# Binder edits against a Parvularcula DUF302 protein

The target is a DUF302 domain-containing protein from Parvularcula.

Target sequence: MGASLMKYVIMGLSLAVVASCNGGHSDADTAAAAESQMVRKSVIQDRFPVTESQYDFSGTMAALFEALDRRDLTVFAVIDHQAGAQSVDMELGANSLVIFGNPALGTPLLQSEPLVGAELPLKALVYEHNGKVNLALSGAPFLQRAYLLGEDEAIIKQIDETMRSIASEATGDQ

Starting minibinder sequence: EPKVSPTVSTLIDVLRIAIKKSKDPELIKAAEELLNKLIRKVENPDAYQEIENPKEAKVFIKALRVVRQ

Backbone model:
Amino acid sequence: MGASLMKYVIMGLSLAVVASCNGGHSDADTAAAAESQMVRKSVIQDRFPVTESQYDFSGTMAALFEALDRRDLTVFAVIDHQAGAQSVDMELGANSLVIFGNPALGTPLLQSEPLVGAELPLKALVYEHNGKVNLALSGAPFLQRAYLLGEDEAIIKQIDETMRSIASEATGDQ
Amino acid sequence: EPKVSPTVSTLIDVLRIAIKKSKDPELIKAAEELLNKLIRKVENPDAYQEIENPKEAKVFIKALRVVRQ
């Protein structure tokens, strides 16, 4: 019960006012709700930008691996969330995490801010949702802002360009 | 009977084709080892990390190159 209401407690600048209005709705309350939704979507999209794939799940996975290989990016692991759900007799659409990186790119960031190790290695998530296949990738602008990597501008730009090119190639979105 | 996820199916299909097509004995051996491991995971579905390290990932990537030639 509280989790859904807690999502709207940050909109609480309007909740203090709305509680005295006996549940009535105004254009200001509707605009505040829409703005909060936009902010939440922006934060999520910054951290893991999502691109819809032109390929099916298997095609997207194969294209992703090829895109990583062309860039000499090391794949460390593939975690198959659907197989995990099946192992406990639960249903889940296709959803697999590819953990990848390059120590040459990651080490300078870790030297600047050790806490960024919680965000590294980089990640790609290929998942099905509402009959669509999507690819989400680690967002370089998010890493720079969240971990105060302003002095690593060149490396962040390289990662950002790399992630955008991988997204285009792995999804057929050019 | 057991459901095979699209991820596992992709890995198995690529490895099987590469084993048949490749003329590299080292790749064939490595791909067979990874394939057998994946098949055991399907038969005993208590694990979901289908690629567990960079060495396995490189075997799959080499297999994918053979398939895509």
């Amino acid at each position: 019960m509280g989790a859904s209401l807690m999502k709207y407690v940050i909109m609480g600048l309007s909740l203090a006012v709305v509680a005295s209005c006996n549940g009535g709705h105004s254009d200001a309350d509707t605009a505040a709700a829409a703005e909060s939704q936009m902010v939440r979507k922006s934060v999520i999209q910054d951290r893991f930008p999502v691109t819809e794939s032109q390929y099916d799940f298997s095609g997207t996975m194969a294209a992703l691996f090829e895109a990583l290989d062309r860039r000499d990016l090391t794949v460390f692991a593939v975690i198959d969330h659907q197989a995990g759900a099946q192992s406990v007799d639960m249903e889940l659409g296709a959803n697999s995490l590819v953990i990848f990186g390059n120590p040459a790119l990651g080490t300078p960031l870790l030297q600047s801010e050790p806490l960024v190790g919680a965000e590294l290695p980089l990640k790609a998530l290929v998942y099905e949702h509402n009959g669509k296949v999507n690819l989400a990738l680690s967002g370089a602008p998010f890493l720079q802002r969240a971990y105060l990597l302003g002095e690593d501008e060149a490396i962040i730009k390289q990662i950002d360009e790399t992630m955008r090119s991988i997204a285009s190639e792995a999804t057929g979105d050019q | 009977e057991p459901k095979v996820s699209p991820t596992v199916s992709t890995l198995i299909d690529v490895l099987r084709i590469a084993i048949k097509k490749s003329k590299d004995p080292e790749l064939i051996k490595a791909a067979e080892e990874l394939l057998n491991k994946l098949i055991r995971k399907v038969e005993n579905p208590d694990a979901y990390q289908e690629i567990e390290n960079p060495k396995e990932a490189k075997v799959f990537i080499k297999a994918l190159r053979v398939v895509r030639q």

All structures and binding outcomes here come from computational predictions of the complex, not from measurements.

## Binder helix 3 and the loop before it

What happens with N53E in a binder loop and P54V in helix 3? The variant is predicted to bind worse than the start, which remains the running best. The edits add a negative charge and remove a rigid proline, but neither design is placed reliably on the target, so contacts cannot explain the loss.

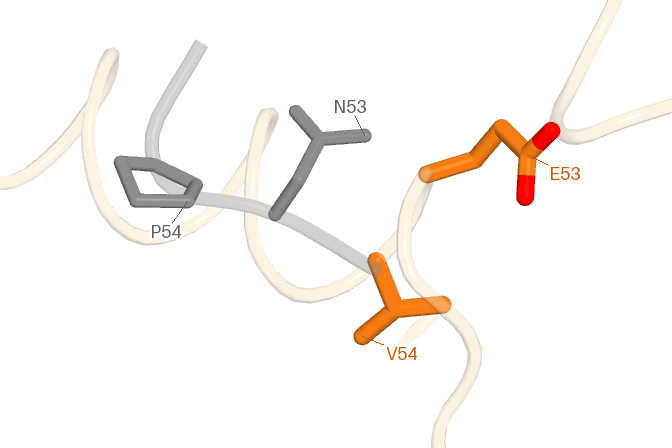
Binder edits N53E and P54V are shown with the old binder laid onto the new pose, old side chains gray and new ones orange, while target residues, blue in other close-ups, are too distant to be drawn. Here and below, any dashes link polar atoms that lie close in one sampled model; the description keeps to bonds found in a majority of the models.

How do F60Y and L64A, both in helix 3, fare? They bring a predicted loss. One adds a hydroxyl to an aromatic ring and the other shortens a hydrophobic side chain, with the binder's placement uncertain before and after.

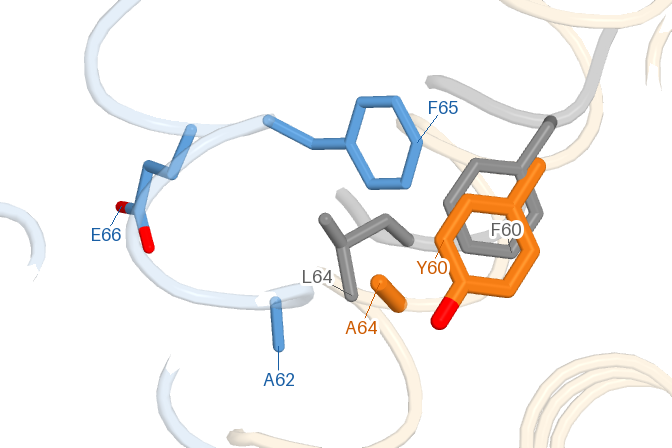
Binder edits F60Y and L64A appear with target A62, F65 and E66.

Does pairing the loop edit N53Y with I61S in helix 3 help or hurt? The modelled interface deteriorates. The loop gains a bulky ring and the helix trades a hydrophobic side chain for a small polar one, but no dependable contacts emerge.

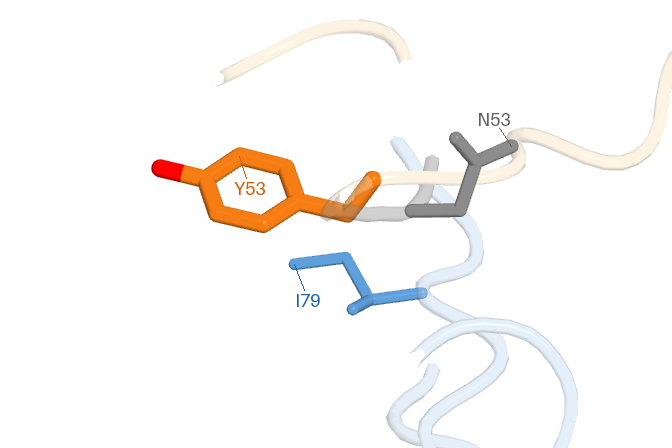
Binder edit N53Y appears with target I79, the old binder laid onto the new pose.

## Binder helices 1 and 3 and the loops

What follows from K3Q in the N-terminal loop and T7Y in helix 1? This pair is predicted to bind worse than the start. A positive charge goes and a small hydroxyl-bearing side chain becomes a large one, while the docking stays unresolved.

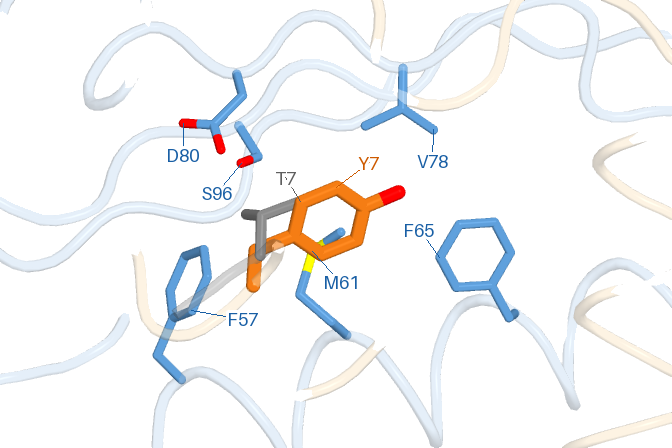
Binder edit T7Y is shown among target F57, M61, F65, V78, D80 and S96.

What about P6Y in helix 1 with N53V in the loop? The result is a predicted loss. Both edits add nonpolar surface, but the model is too uncertain to say whether the target buries any of it.

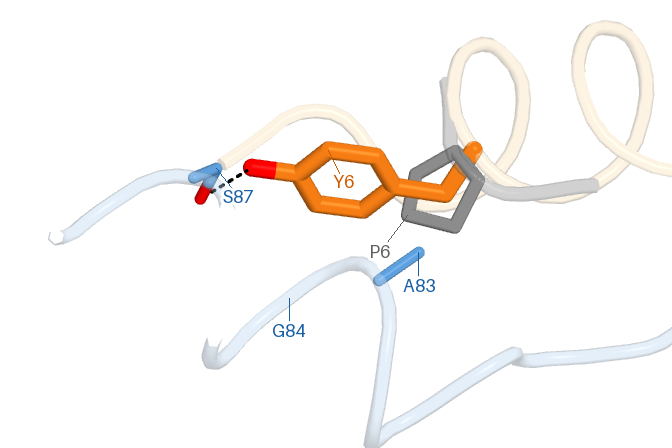
Binder edit P6Y appears with target A83, G84 and S87, the old binder laid onto the new pose.

How does the binder respond to two loop edits, D46S and I51V? Its modelled interface deteriorates. The first removes a negative charge and the second trims one carbon, and without a settled placement the cause remains open.

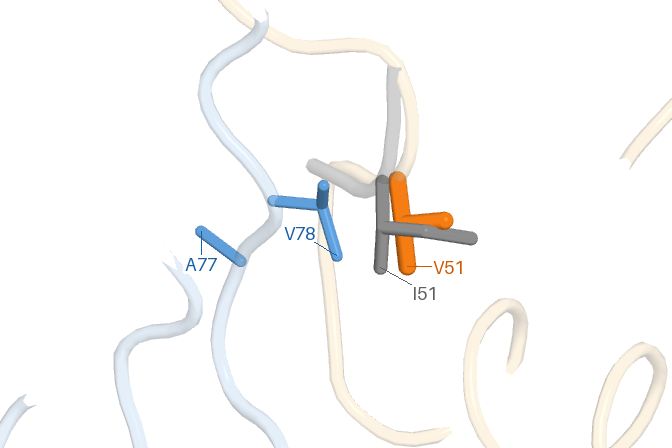
Binder edit I51V is shown beside target A77 and V78.

What is the effect of P6F in helix 1 and I61K in helix 3? Predicted binding worsens. An aromatic ring replaces proline and a charged side chain replaces a hydrophobic one, with no trustworthy contacts to compare.

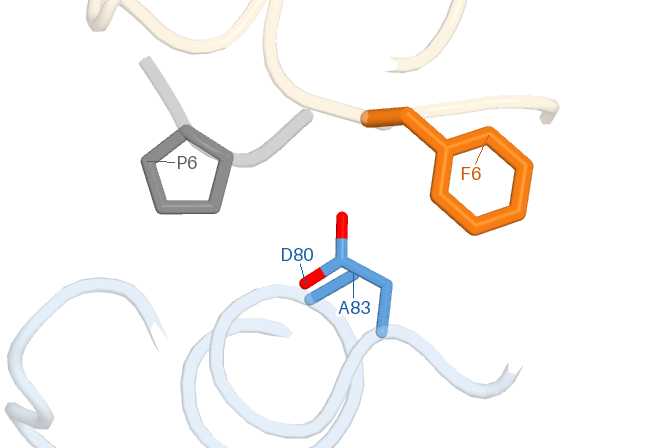
Binder edit P6F appears with target D80 and A83, the old binder laid onto the new pose.

How do two methionines in helix 3, F60M and R65M, compare with the start? They give a predicted loss, so the start is still the running best. Flexible nonpolar chains replace a ring and a positive charge, and the binder's position remains undefined.

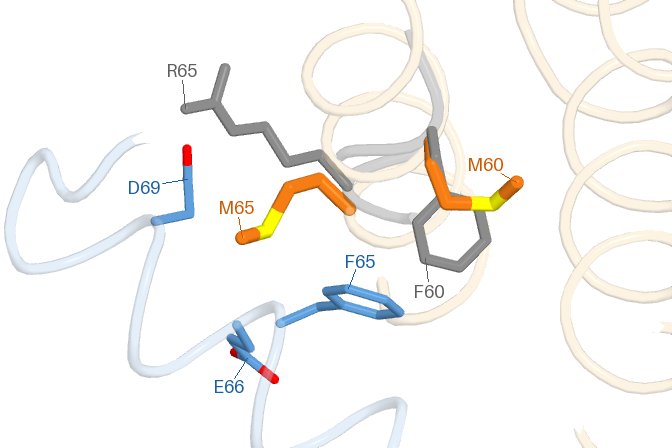
Binder edits F60M and R65M are shown with target F65, E66 and D69.

What comes of T10F in helix 1 with R65K in helix 3? This is a large predicted gain, and the variant becomes the running best. The binder, previously without a reliable placement, now docks in a defined way. Its F10 lies against S58, M61, A62 and F65 on a target helix, and its K65 forms a salt bridge with target D69.

A phenyl ring plausibly covers this mostly nonpolar patch better than a small, polar threonine could. Lysine keeps the positive charge of arginine, making it the milder chemical change, but the edits arrive together and neither can take sole credit.

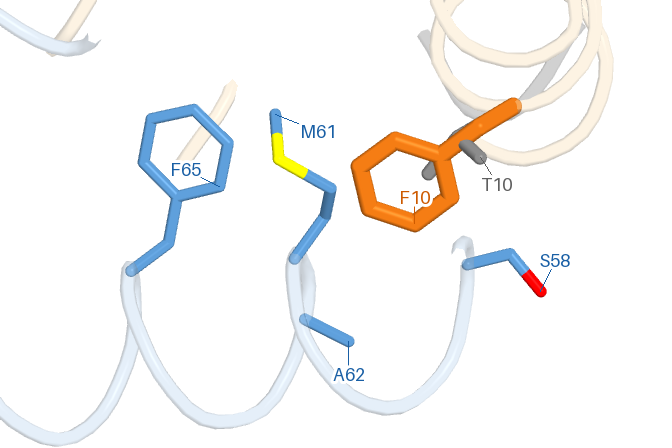
Binder edit T10F is shown with target S58, M61, A62 and F65.

## The target strand around V78 and the nearby helix

With F10 and K65 in place, what do the binder loop edits V4T and I51Y do? The modelled interface deteriorates sharply, and the defined placement is lost. In the running best, binder V4 makes no lasting target contact, whereas I51 rests against target A77 and V78 and shares a backbone hydrogen bond with V78. Tyrosine may be too bulky for that close backbone pairing, although V4T could also contribute.

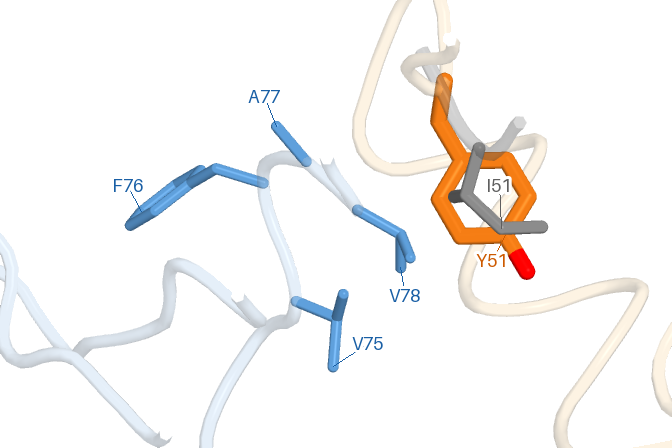
Binder edit I51Y is shown alongside target V75, F76, A77 and V78.

How do V8N in helix 1 and E50P in the loop fare? The variant is predicted to bind better, and both edits join the running best. Binder V8 only grazed target D80, while N8 hydrogen-bonds to it. Binder E50 held a negative charge near that same aspartate. P50 removes the charge and sits against target V78 and D80, though the backbone hydrogen bond from position 50 to V78 is lost.

Both edits seem to give target D80 more suitable neighbours, supplying a donor and relieving repulsion. Elsewhere, binder P45 gains contact with target S87, and binder Y48 leaves target A83 to touch and hydrogen-bond with H81.

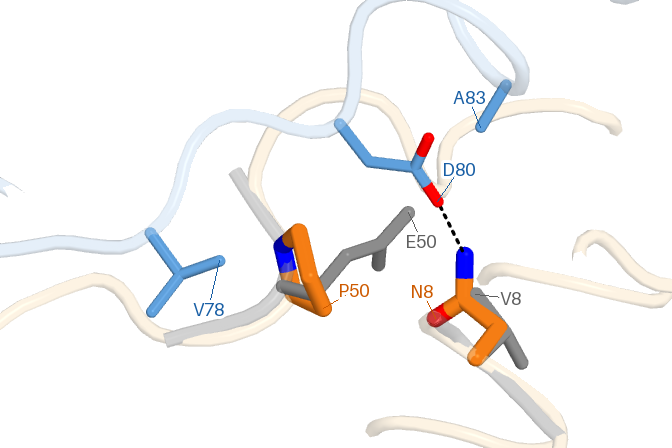
Binder edits V8N and E50P appear with target V78, D80 and A83.

What happens when P50V in the loop accompanies F60Y in helix 3? A large predicted loss follows. Binder V50 keeps the contacts with target V78 and D80 and restores the backbone hydrogen bond to V78. However, binder Y60 has no consistent partner, whereas F60 leaned on target F65.

Binder N8 also loses its hydrogen bond to target D80, and binder S5 and T7 lose contact with target Q82 and D80, respectively. New contacts from binder P45 to target S87 and binder L64 to target E66 apparently fail to compensate. The added hydroxyl or a looser loop may shift the binder, so a recovered hydrogen bond has to be weighed against the whole interface.

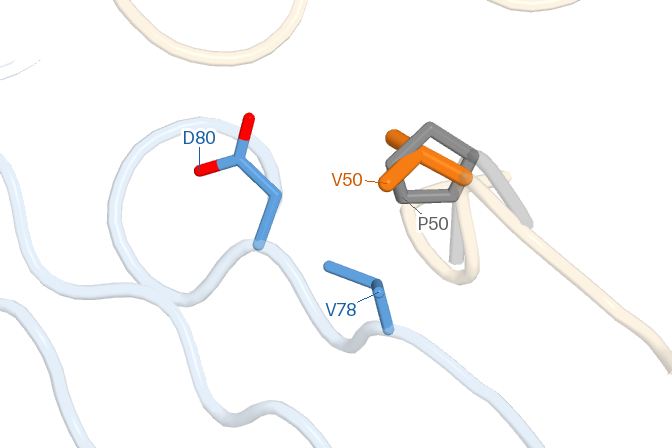
Binder edit P50V is shown next to target V78 and D80.

Where do I51H in the loop and L64M in helix 3 leave the design? It is predicted to bind far worse and no longer docks reliably. Binder I51 had lain along target A77 and V78, and binder L64 against target A62. Histidine, like tyrosine earlier, puts a ring with polar character where a branched aliphatic chain seems to fit, though the methionine's share cannot be separated.

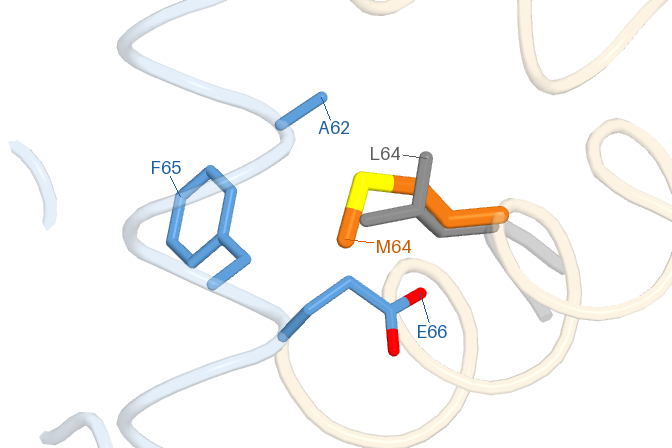
Binder edit L64M appears with target A62, F65 and E66.

## Binder helices 1 and 3 against the target

What do N8H and F10S, both in helix 1, do to the running best? They cause a large predicted loss and leave the placement uncertain. Serine is probably too small and polar to replace binder F10 on the patch around target M61 and F65. Histidine may also fail to reproduce the hydrogen bond from binder N8 to target D80.

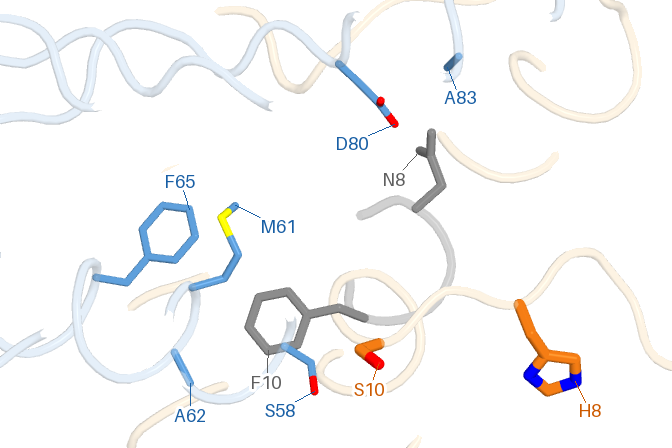
Binder edits N8H and F10S appear with target S58, M61, A62, F65, D80 and A83, the variant laid onto the earlier design's pose.

How does the design take N53E in the loop and F60E in helix 3? The modelled interface deteriorates greatly, with no dependable docking. Binder N53 had a backbone hydrogen bond with target F76, and binder F60 touched target F65. Glutamate could in principle keep the backbone bond, but at position 60 it removes an aromatic partner and may be repelled by target E66 and D69.

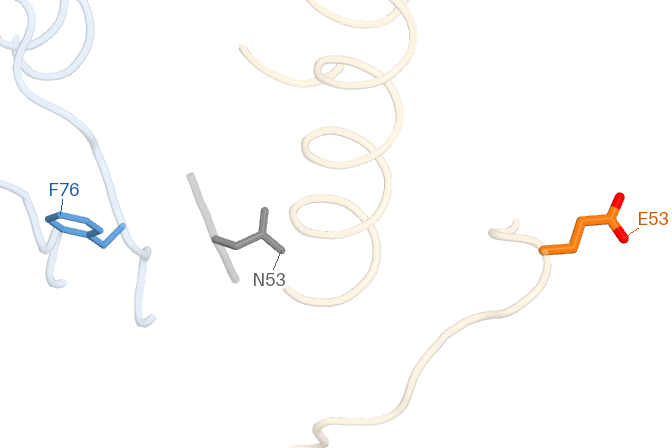
Binder edit N53E appears with target F76, the variant laid onto the earlier design's pose.

What results from P6D in helix 1 and P45G in the loop? The modelled interface improves greatly, and both edits are kept. Binder D6 retains proline's contacts with target F57 and A94 and adds hydrogen bonding to Q82, including through the backbone. Binder G45 only brushes target S87, where P45 had rested.

Binder K3 gains a salt bridge with target E91, and binder S5 and T7 gain contact with target A83 and F57, respectively. Binder Y48 loses its hydrogen bond to target H81. The new polar contacts may seat the start of helix 1 more closely, and glycine may let the loop adjust, but neither edit is tested alone.

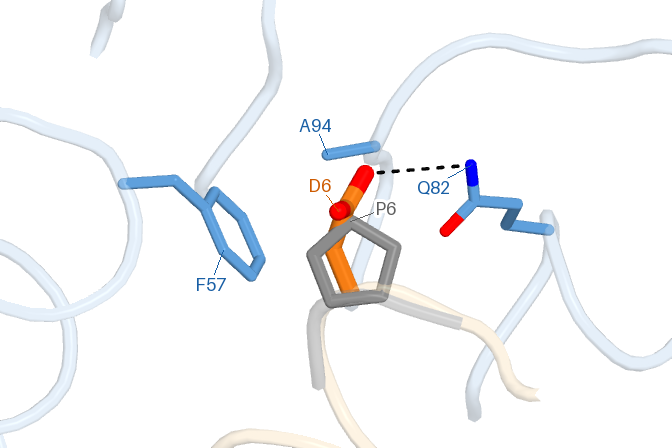
Binder edit P6D is shown with target F57, Q82 and A94.

## The whole interface

The overall best design carries P6D, V8N, T10F, P45G, E50P and R65K. Its interface is modelled with confidence, and it is predicted to bind far better than the start.

Final sequence: EPKVSDTNSFLIDVLRIAIKKSKDPELIKAAEELLNKLIRKVENGDAYQPIENPKEAKVFIKALKVVRQ

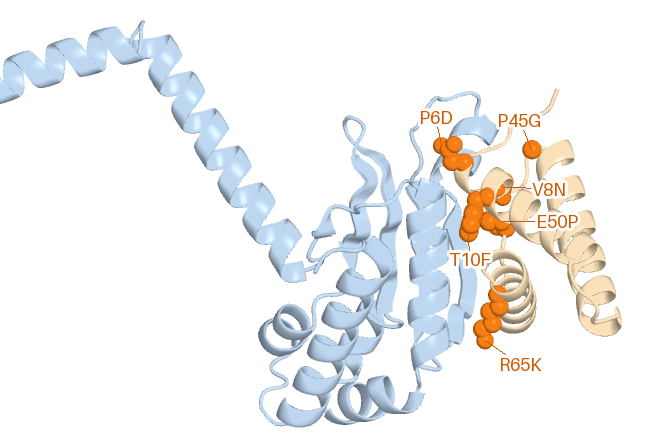
The final complex has the target in pale blue and the binder in pale orange, with side chains that differ from the start as orange spheres.

Because every variant pairs two edits, preferences at single positions are inferences. On the target helix from S58 to D69, the predictions favor hydrophobic side chains bordered by positive charges. Binder F10 covers the nonpolar patch, binder F60 and I61 meet target F65, and binder L64 meets target A62. Binder K65 and R68 pair with target D69 and E66, respectively.

Along the target strand, they favor a loop whose backbone at binder Y48, I51 and N53 hydrogen-bonds to target D80, V78 and F76, with uncharged proline at position 50 and isoleucine at 51. Near the binder's N-terminus, they favor polar partners: K3 for target E91, S5 and N8 for target D80, D6 for target Q82, and T7 for target S96.

The predictions argue against a small polar residue at binder position 10, tyrosine or histidine at 51, an acid at 50 beside target D80, and tyrosine, methionine or glutamate in place of binder F60.